Q: What is the target?

A: An HPt domain-containing protein from Spirosoma, possibly just one domain of it.

Q: Where does the antibody Fv sit, starting from these sequences?

Target: MTNVARELRVTGAGGGDPTERYQLLDIQFLTELYGDDKEYAACMLETFVDSVLPEFAVIHEQIQAQRWADVHPAIHKLRPTVLMVGLTHLEASLILLESLLFKQDQADRINAIWQDFYTTLQSQHPLLEAEWQRYLTTPNL

Starting binder: VH: DVQLQESGPGLVKPSQSLSLTCSVTGYSITSAARWNWIRQFPGNKLEWMGYIDFDGDTEYNPSLKNRVSITRDTSKNQFFLKLNSVTAEDTARYYCTRKQRFLGYWGQGTLVTVSA VL: DIVMTQSQKFMSTSVGDRVSITCKASQNVHWFLAWYQQKPGQSPKLLIYSIQYRFTGVPDRFTGSGSGTDFTLTINNMKSEDLADYFCQQSLQLPLTFGAGTKLELK

Here is the predicted structure of the unmutated complex.
């Protein structure tokens, strides 16, 4: 392979890669988790949207009411679910929240981190939908 | 394309059971979705009745108490509604729907009248 | 059950108008709010999901807004094909519940 062929690809129009990048989903993680079983992956997405997202709304209300004893087990249960739908970038926030819930007098930090997590989750909804449609209909490499 | 079509008797006598079939084409009912029955009363009020999901698990509207059951036949790609002990108040247009995050696919609906 | 209330059963309007249809939930439904359009003789059709996002093929003259318990569907530059019933619906918890609907009519 010559450097000329490589240079011509580099100077291409900048929109020619038919494999579009994913901005939100951790495709490597999803591929390692589900392999070629796109139907099982689709079932996990349906469960996340229909059952898990509403539980985050419940946690939101519990945090607003400062019911910390209910919050900790709920976050612990739900933390792996964000990984199962490829939202690996959200895990660090949930890990931090779990650690703060073991400590005293952390209400302001918990509220701040949770609000950022919750608004991020809401704002990413359209992109999540679009990228999951692409993932489910695109064969793995 | 996904299509849903309701079928069944349009007239049912009080105290009997209403039985409807939803025939699904273009998508397997064992694929990731929830398969709902929703009815629309005279006057436009919509009521969710229940679903059967891709695994065969069911959820029902508590307002229907134990009168409703939803089943499926995966070999025919169909799911079914049974509503027991019907009264005139069960007169409605019955829709089957697919929910994949939201209720994006609806059948055309079938009118069921409960009358002596 | 979460009760969805559309206080206006009928709204008279004209082509070109800006129309706002309201919906109130009996408790906070967060972003689990959708809007449906039903034209005469047809089944309901999804317009808006998650308060504000248009479903595929929905014209940009339809906008959704609101938060918590108070929600609005707005039609800018109303067209004759927009004459229909409009329903809000919550998906936070089962049973799924709908508003009673708002019918748009010509003046």
């Amino acid at each position: 392979m010559t450097n000329v062929a490589r240079e011509l690809r580099v100077t291409g129009a900048g929109g020619g890669d038919p494999t579009e990048r994913y901005q939100l989903l951790d495709i490597q993680f999803l591929t390692e988790l589900y392999g070629d079983d796109k139907e099982y992956a689709a079932c996990m997405l349906e469960t996340f949207v229909d059952s898990v997202l509403p539980e985050f709304a419940v946690i939101h209300e519990q945090i607003q009411a400062q019911r910390w004893a209910d919050v900790h087990p709920a976050i612990h249960k739900l933390r792996p679910t964000v990984l199962m739908v490829g939202l690996t970038h959200l895990e660090a926030s949930l890990i931090l929240l779990e650690s703060l819930l073991f400590k005293q007098d952390q209400a302001d930090r918990i509220n701040a981190i949770w609000q950022d997590f919750y608004t991020t989750l809401q704002s990413q909804h359209p992109l999540l939908e679009a990228e999951w449609q692409r993932y489910l209909t695109t064969p793995n490499l | 394309d996904v299509q849903l079509q309701e079928s069944g008797p349009g007239l049912v006598k009080p105290s009997q059971s209403l039985s409807l079939t939803c025939s699904v084409t273009g998508y397997s009912i064992t694929s990731a979705a929830r398969w709902n029955w929703i009815r629309q009363f005279p006057g436009n009020k919509l009521e969710w009745m229940g679903y059967i999901d891709f695994d065969g698990d069911t959820e029902y509207n508590p307002s229907l108490k134990n009168r409703v059951s939803i089943t499926r036949d995966t070999s025919k790609n169909q799911f079914f509604l049974k509503l027991n002990s019907v009264t005139a108040e069960d007169t409605a247009r019955y829709y089957c729907t697919r929910k994949q995050r939201f209720l994006g696919y609806w059948g055309q609906g079938t009118l069921v009248t409960v009358s002596a | 059950d979460i009760v969805m209330t559309q206080s206006q059963k009928f709204m008279s309007t004209s082509v070109g108008d800006r129309v706002s249809i309201t919906c109130k939930a009996s408790q906070n439904v967060h972003w689990f709010l959708a809007w449906y359009q039903q034209k005469p003789g047809q089944s309901p059709k999804l317009l808006i999901y998650s308060i504000q996002y248009r479903f595929t093929g929905v014209p940009d003259r339809f906008t959704g807004s609101g938060s918590g318990t108070d929600f609005t569907l707005t039609i800018n530059n109303m067209k004759s094909e927009d004459l229909a019933d409009y329903f809000c619906q919550q998906s936070l918890q089962l049973p799924l519940t709908f508003g009673a609907g708002t019918k748009l009519e010509l003046k």

A: On a helical surface where acidic Glu46, Asp50, Glu61 and Glu129 surround nonpolar Val49, Leu53 and Pro54. All structures and binding effects here are computed, not measured. Binder residues are marked HC (heavy chain) or LC (light chain), unmarked residues are the target's, and numbering is sequential along each chain. Each mutant is compared with the template, the best design so far.

Q: LC Ile51 grazes Gln122, and LC Tyr53 rests on Pro126. In which direction do LC Ile51Leu and LC Tyr53Arg push predicted binding?

A: Sharply downward. No reliable pose emerges. Arginine may be a poor substitute for a ring against proline, but either change could be responsible.

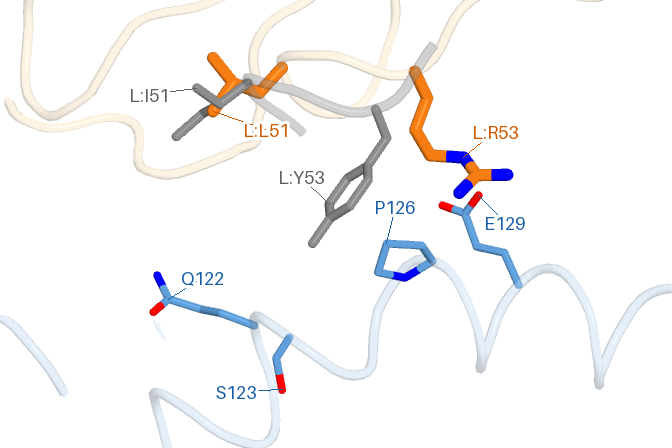
LC Tyr53Arg and LC Ile51Leu near Gln122 and Pro126, with old side chains gray, new ones orange and target residues blue. Throughout, dashed lines are the polar contacts of just the one model drawn; some don't hold up in repeat predictions, and the text doesn't count them.

Q: HC Phe54 lies against Cys43 and Glu46, and LC Phe32 against Leu53 and Pro54. Do HC Phe54Tyr and LC Phe32Leu weaken or strengthen the modelled grip?

A: They weaken it greatly, leaving the pose uncertain. Leucine may cover the nonpolar patch less fully, or the added hydroxyl may fit badly.

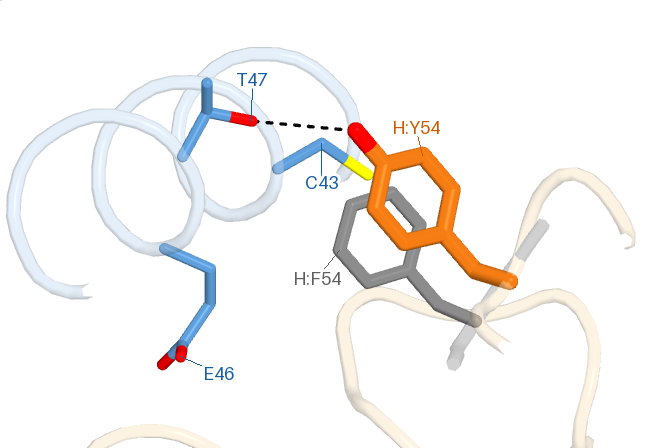
HC Phe54Tyr beside Cys43, Glu46 and Thr47.

Q: HC Arg101 forms salt bridges with Glu46 and Glu129. LC His30 hydrogen-bonds to Glu61 and Tyr118. Do HC Arg101Val and LC His30Phe make the binder less effective?

A: Yes, far less, by prediction. The binder has no dependable placement, probably because neither new side chain can supply those polar interactions.

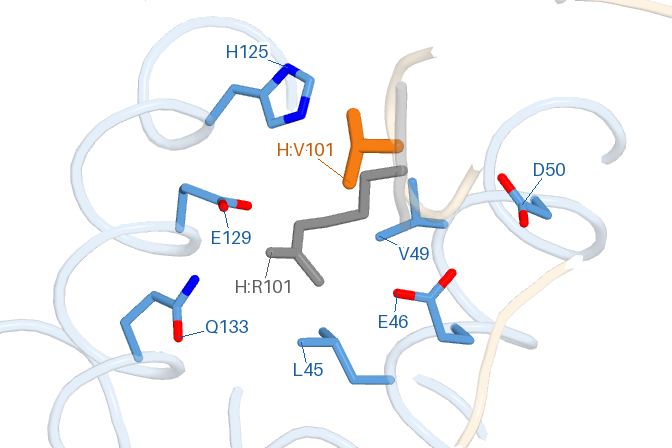
HC Arg101Val overlaid on the template's pose, near Glu46, Val49 and Glu129.

Q: LC Trp31 contacts Leu53, Tyr118, Leu121 and Gln122, while LC Tyr53 meets Pro126. Which way do LC Trp31Tyr and LC Tyr53Leu move binding?

A: Steeply downward in the model, with no trustworthy pose. Both side chains shrink, which may leave these surfaces poorly covered.

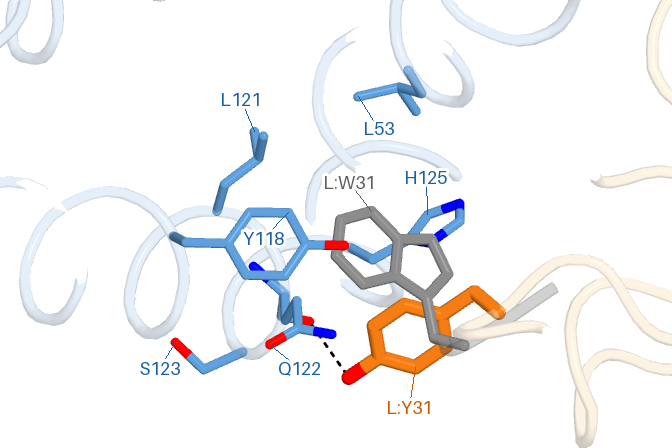
LC Trp31Tyr among Leu53, Tyr118, Leu121 and Gln122.

Q: LC Phe32 covers Leu53 and Pro54, and LC Tyr53 covers Pro126. Do LC Phe32Ala and LC Tyr53Phe loosen or tighten the predicted hold?

A: They loosen it greatly, and the pose is unresolved. Alanine removes a whole ring, a plausible cause, though the lost tyrosine hydroxyl may also matter.

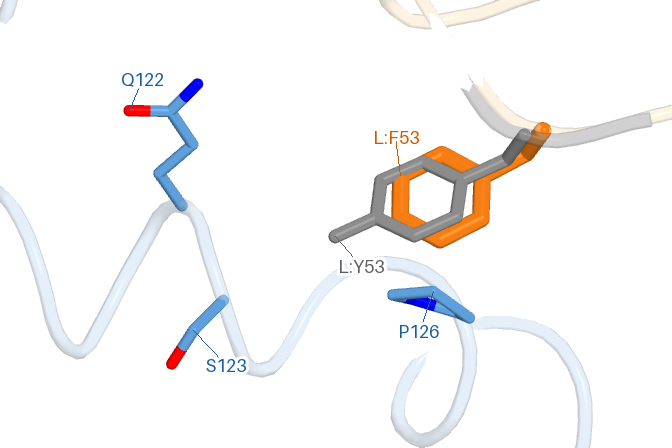
LC Tyr53Phe overlaid on the template's pose, beside Gln122, Ser123 and Pro126.

Q: HC Thr30 brushes Glu39, and LC Ser91 has no lasting target contact. Is a mutant with HC Thr30His and LC Ser91Ile expected to bind less well?

A: Yes, less well. Its placement is uncertain, and the sparse original contacts don't explain the loss.

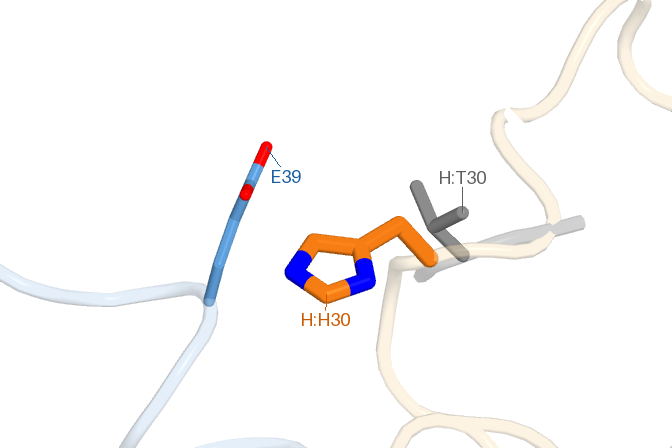
HC Thr30His beside Glu39.

Q: HC Phe54 touches Cys43 and Glu46, and LC Ser50 hydrogen-bonds to His125. Where do HC Phe54Ile and LC Ser50Asn take predicted binding?

A: Sharply upward, so this becomes the template. HC Ile54 keeps only the Cys43 contact, and LC Asn50 still bonds to His125. The longer amide may suit that polar spot better, though the changes aren't separated.

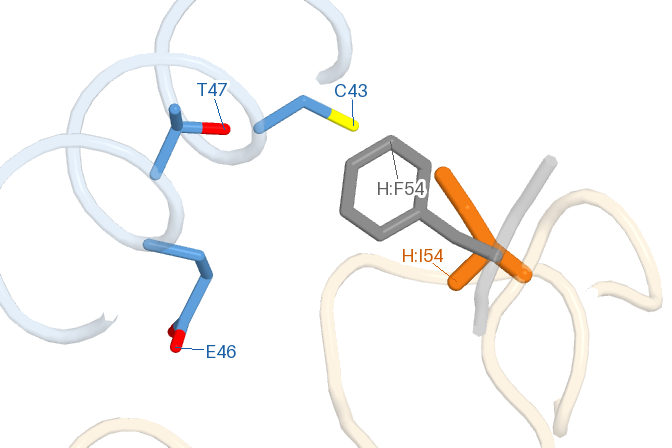
HC Phe54Ile beside Cys43, Glu46 and Thr47.

Q: HC Arg34 forms a salt bridge with Asp50, and HC Gln100 leans on Glu46. Do HC Arg34Tyr and HC Gln100Phe weaken or strengthen the computed grip?

A: They weaken it severely, and no convincing pose remains. Uncharged rings probably suit this acidic stretch poorly.

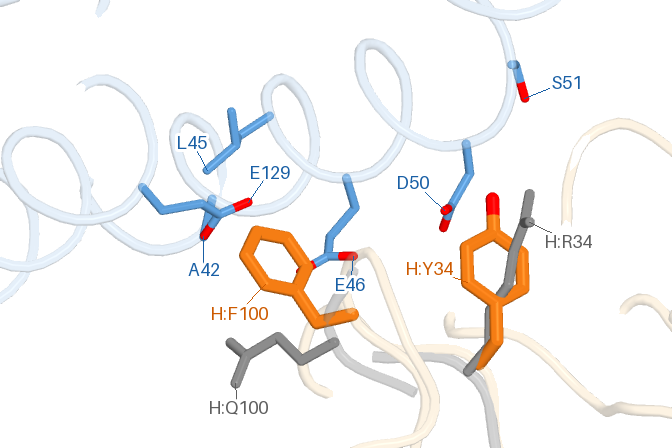
HC Gln100Phe and HC Arg34Tyr overlaid on the template's pose, near Glu46 and Asp50.

Q: HC Ile54 touches Cys43, and LC Ile51 skims Gln122. Do HC Ile54Phe and LC Ile51Met make the binder less effective?

A: No, it is predicted to be more effective, and both changes enter the template. The new residues touch the same partners, while HC Gln100 loses Glu46, so contacts don't explain the gain. Since phenylalanine returns successfully, LC Asn50 looks the likelier source of the earlier advance.

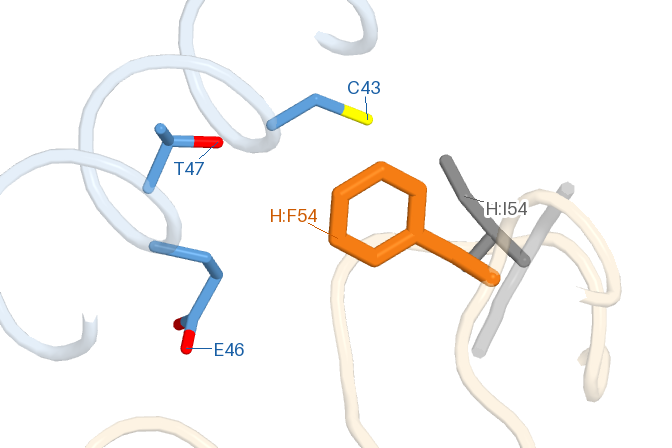
HC Ile54Phe near Cys43 and Glu46, with the earlier binder overlaid on the mutant's pose.

Q: HC Tyr105 has no regular target contact. LC Tyr53 rests on Pro126 and now hydrogen-bonds to the Gln122 backbone. In which direction do HC Tyr105Arg and LC Tyr53Leu push binding?

A: Far downward, by prediction. HC Arg105 gains a salt bridge with Glu7, and LC Leu53 still meets Pro126. But the Gln122 bond disappears, as does one from the HC Ala32 backbone to Glu39. The tyrosine's hydroxyl may be worth more than the new charge pair.

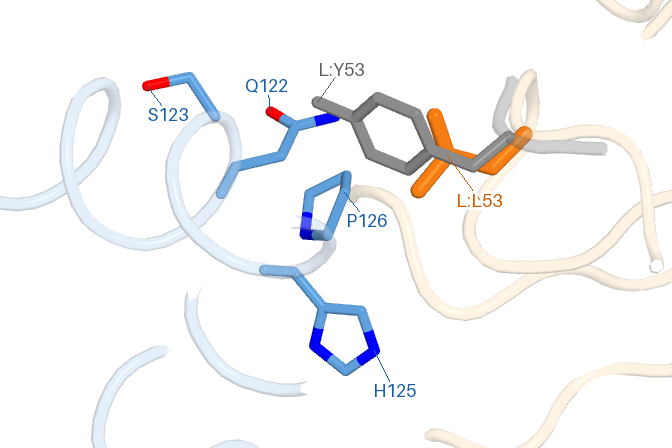
LC Tyr53Leu beside Gln122, His125 and Pro126.

Q: Neither HC Leu103 nor LC Phe55 steadily touches the target. Do HC Leu103Phe and LC Phe55His loosen or tighten the modelled hold?

A: They loosen it. Neither new residue engages the target, yet HC Ala32 loses Glu39, HC Arg101 loses Leu45, and HC Phe102 loses Glu129. That suggests an indirect disturbance of the heavy-chain loops.

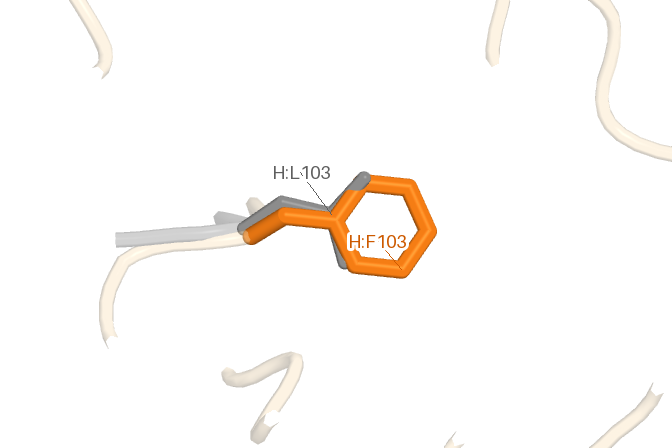
HC Leu103Phe, with no target residue close enough to draw.

Q: HC Ala32 sits against Ala42 and Cys43, its backbone bonded to Glu39. HC Phe102 lies on Glu129. Do HC Ala32Lys and HC Phe102His reduce predicted binding?

A: Yes, greatly, and the pose becomes unreliable. Lysine may be too long for that close approach, or histidine too polar to replace the phenyl ring.

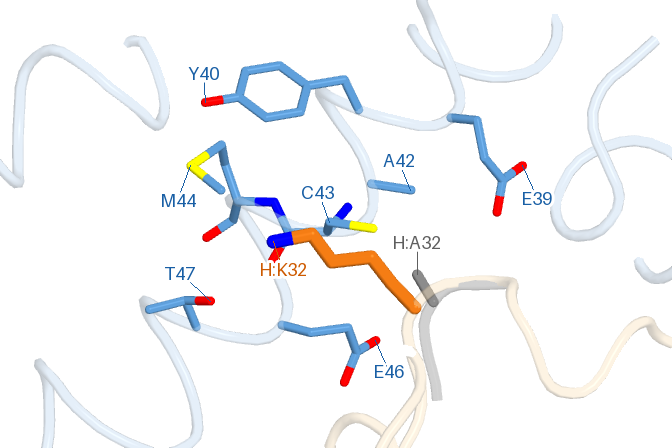
HC Ala32Lys overlaid on the template's pose, near Glu39, Ala42 and Cys43.

Q: HC Gly104 and LC Phe55 both lack stable target contacts. Which way do HC Gly104Met and LC Phe55His move computed binding?

A: Upward, and both join the template. Neither binds the target directly. HC Arg101 gives up Leu45 and its Glu46 salt bridge, but gains contact with Trp132 and a hydrogen bond to Gln133. HC Ala32 trades its Glu39 bond for contact with Glu46. Because LC His55 also appears in a losing mutant, HC Met104 may be what helps, perhaps by reshaping its loop.

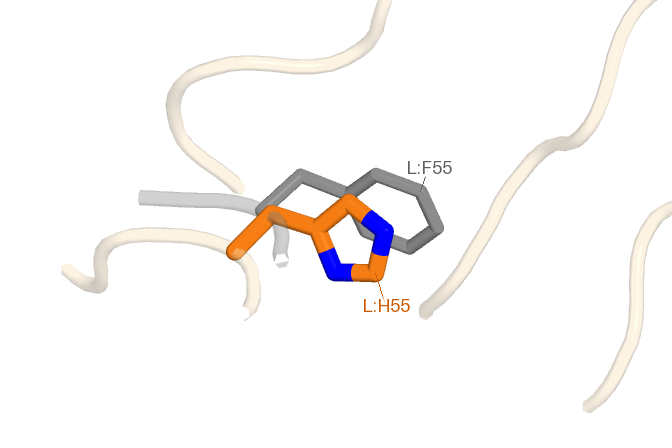
LC Phe55His, with no target residue near enough to show.

Q: HC Ala33 grazes Glu46, and LC Tyr49 lightly touches His125, Pro126 and Glu129. Do HC Ala33Gln and LC Tyr49Asp weaken or strengthen the predicted grip?

A: They weaken it greatly, and the pose shifts. HC Gln33 still grazes Glu46, but LC Asp49 makes no steady contact. HC Arg101 gains a salt bridge with Asp50, while HC Ala32 leaves Ala42 and Glu46. Repulsion between the new aspartate and Glu129 may contribute.

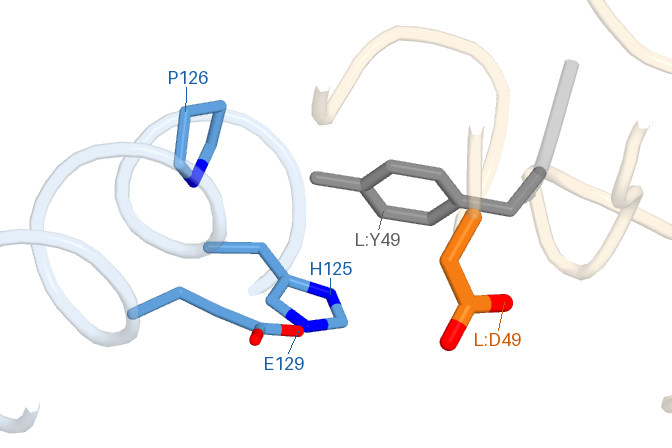
LC Tyr49Asp beside His125, Pro126 and Glu129.

Q: HC Ala33 brushes Glu46. HC Arg101 lies against Val49 and Trp132, pairs with Glu129, and hydrogen-bonds to Gln133 and, through the backbone, Glu46. Do HC Ala33Gly and HC Arg101Gly make the binder less effective?

A: Yes, far less in the model. HC Gly33 still brushes Glu46, but HC Gly101 keeps only the backbone bond. HC Phe102 slips from Glu129 and Trp132 to Leu128. As with valine, losing arginine's reach and charge is the likely cause.

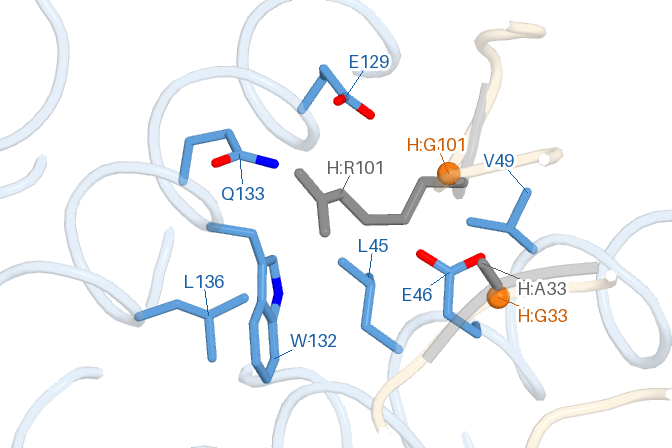
HC Arg101Gly and HC Ala33Gly near Glu46, Glu129, Trp132 and Gln133.

Q: Which design is best overall?

A: The one carrying HC Gly104Met, LC Ser50Asn, LC Ile51Met and LC Phe55His. It has a confidently modelled interface and is predicted to bind far better than the start.

Final binder: VH: DVQLQESGPGLVKPSQSLSLTCSVTGYSITSAARWNWIRQFPGNKLEWMGYIDFDGDTEYNPSLKNRVSITRDTSKNQFFLKLNSVTAEDTARYYCTRKQRFLMYWGQGTLVTVSA VL: DIVMTQSQKFMSTSVGDRVSITCKASQNVHWFLAWYQQKPGQSPKLLIYNMQYRHTGVPDRFTGSGSGTDFTLTINNMKSEDLADYFCQQSLQLPLTFGAGTKLELK

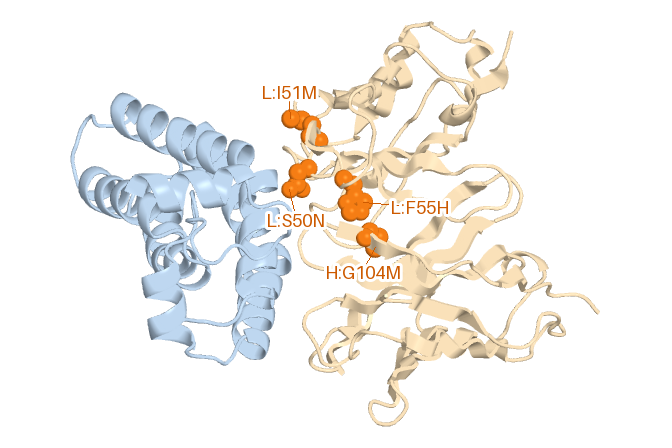
The final complex, with the target pale blue, the binder pale orange and side chains that differ from the start as orange spheres.

Q: What does this target want from a binder?

A: The predictions favor positive charge facing its acidic residues: HC Arg34 and HC Lys99 at Asp50, and HC Arg101 at Glu129. They favor aromatic cover, with LC Trp31 and LC Phe32 over Leu53, HC Phe102 across Val49, Leu53 and Trp132, and HC Phe54 at Cys43, where isoleucine is also tolerated. Hydrogen bonds complete the interface, from LC His30 to Glu61 and Tyr118, and from LC Asn50 and LC Tyr53 along Gln122 to His125. Positions without direct contact, such as HC Met104, may help indirectly.

The predictions argue against removing those arginines, shrinking the light-chain rings, replacing LC Tyr53, crowding HC Ala32 or putting an acid near Glu129. Because the changes come in pairs, each single-position preference remains an inference.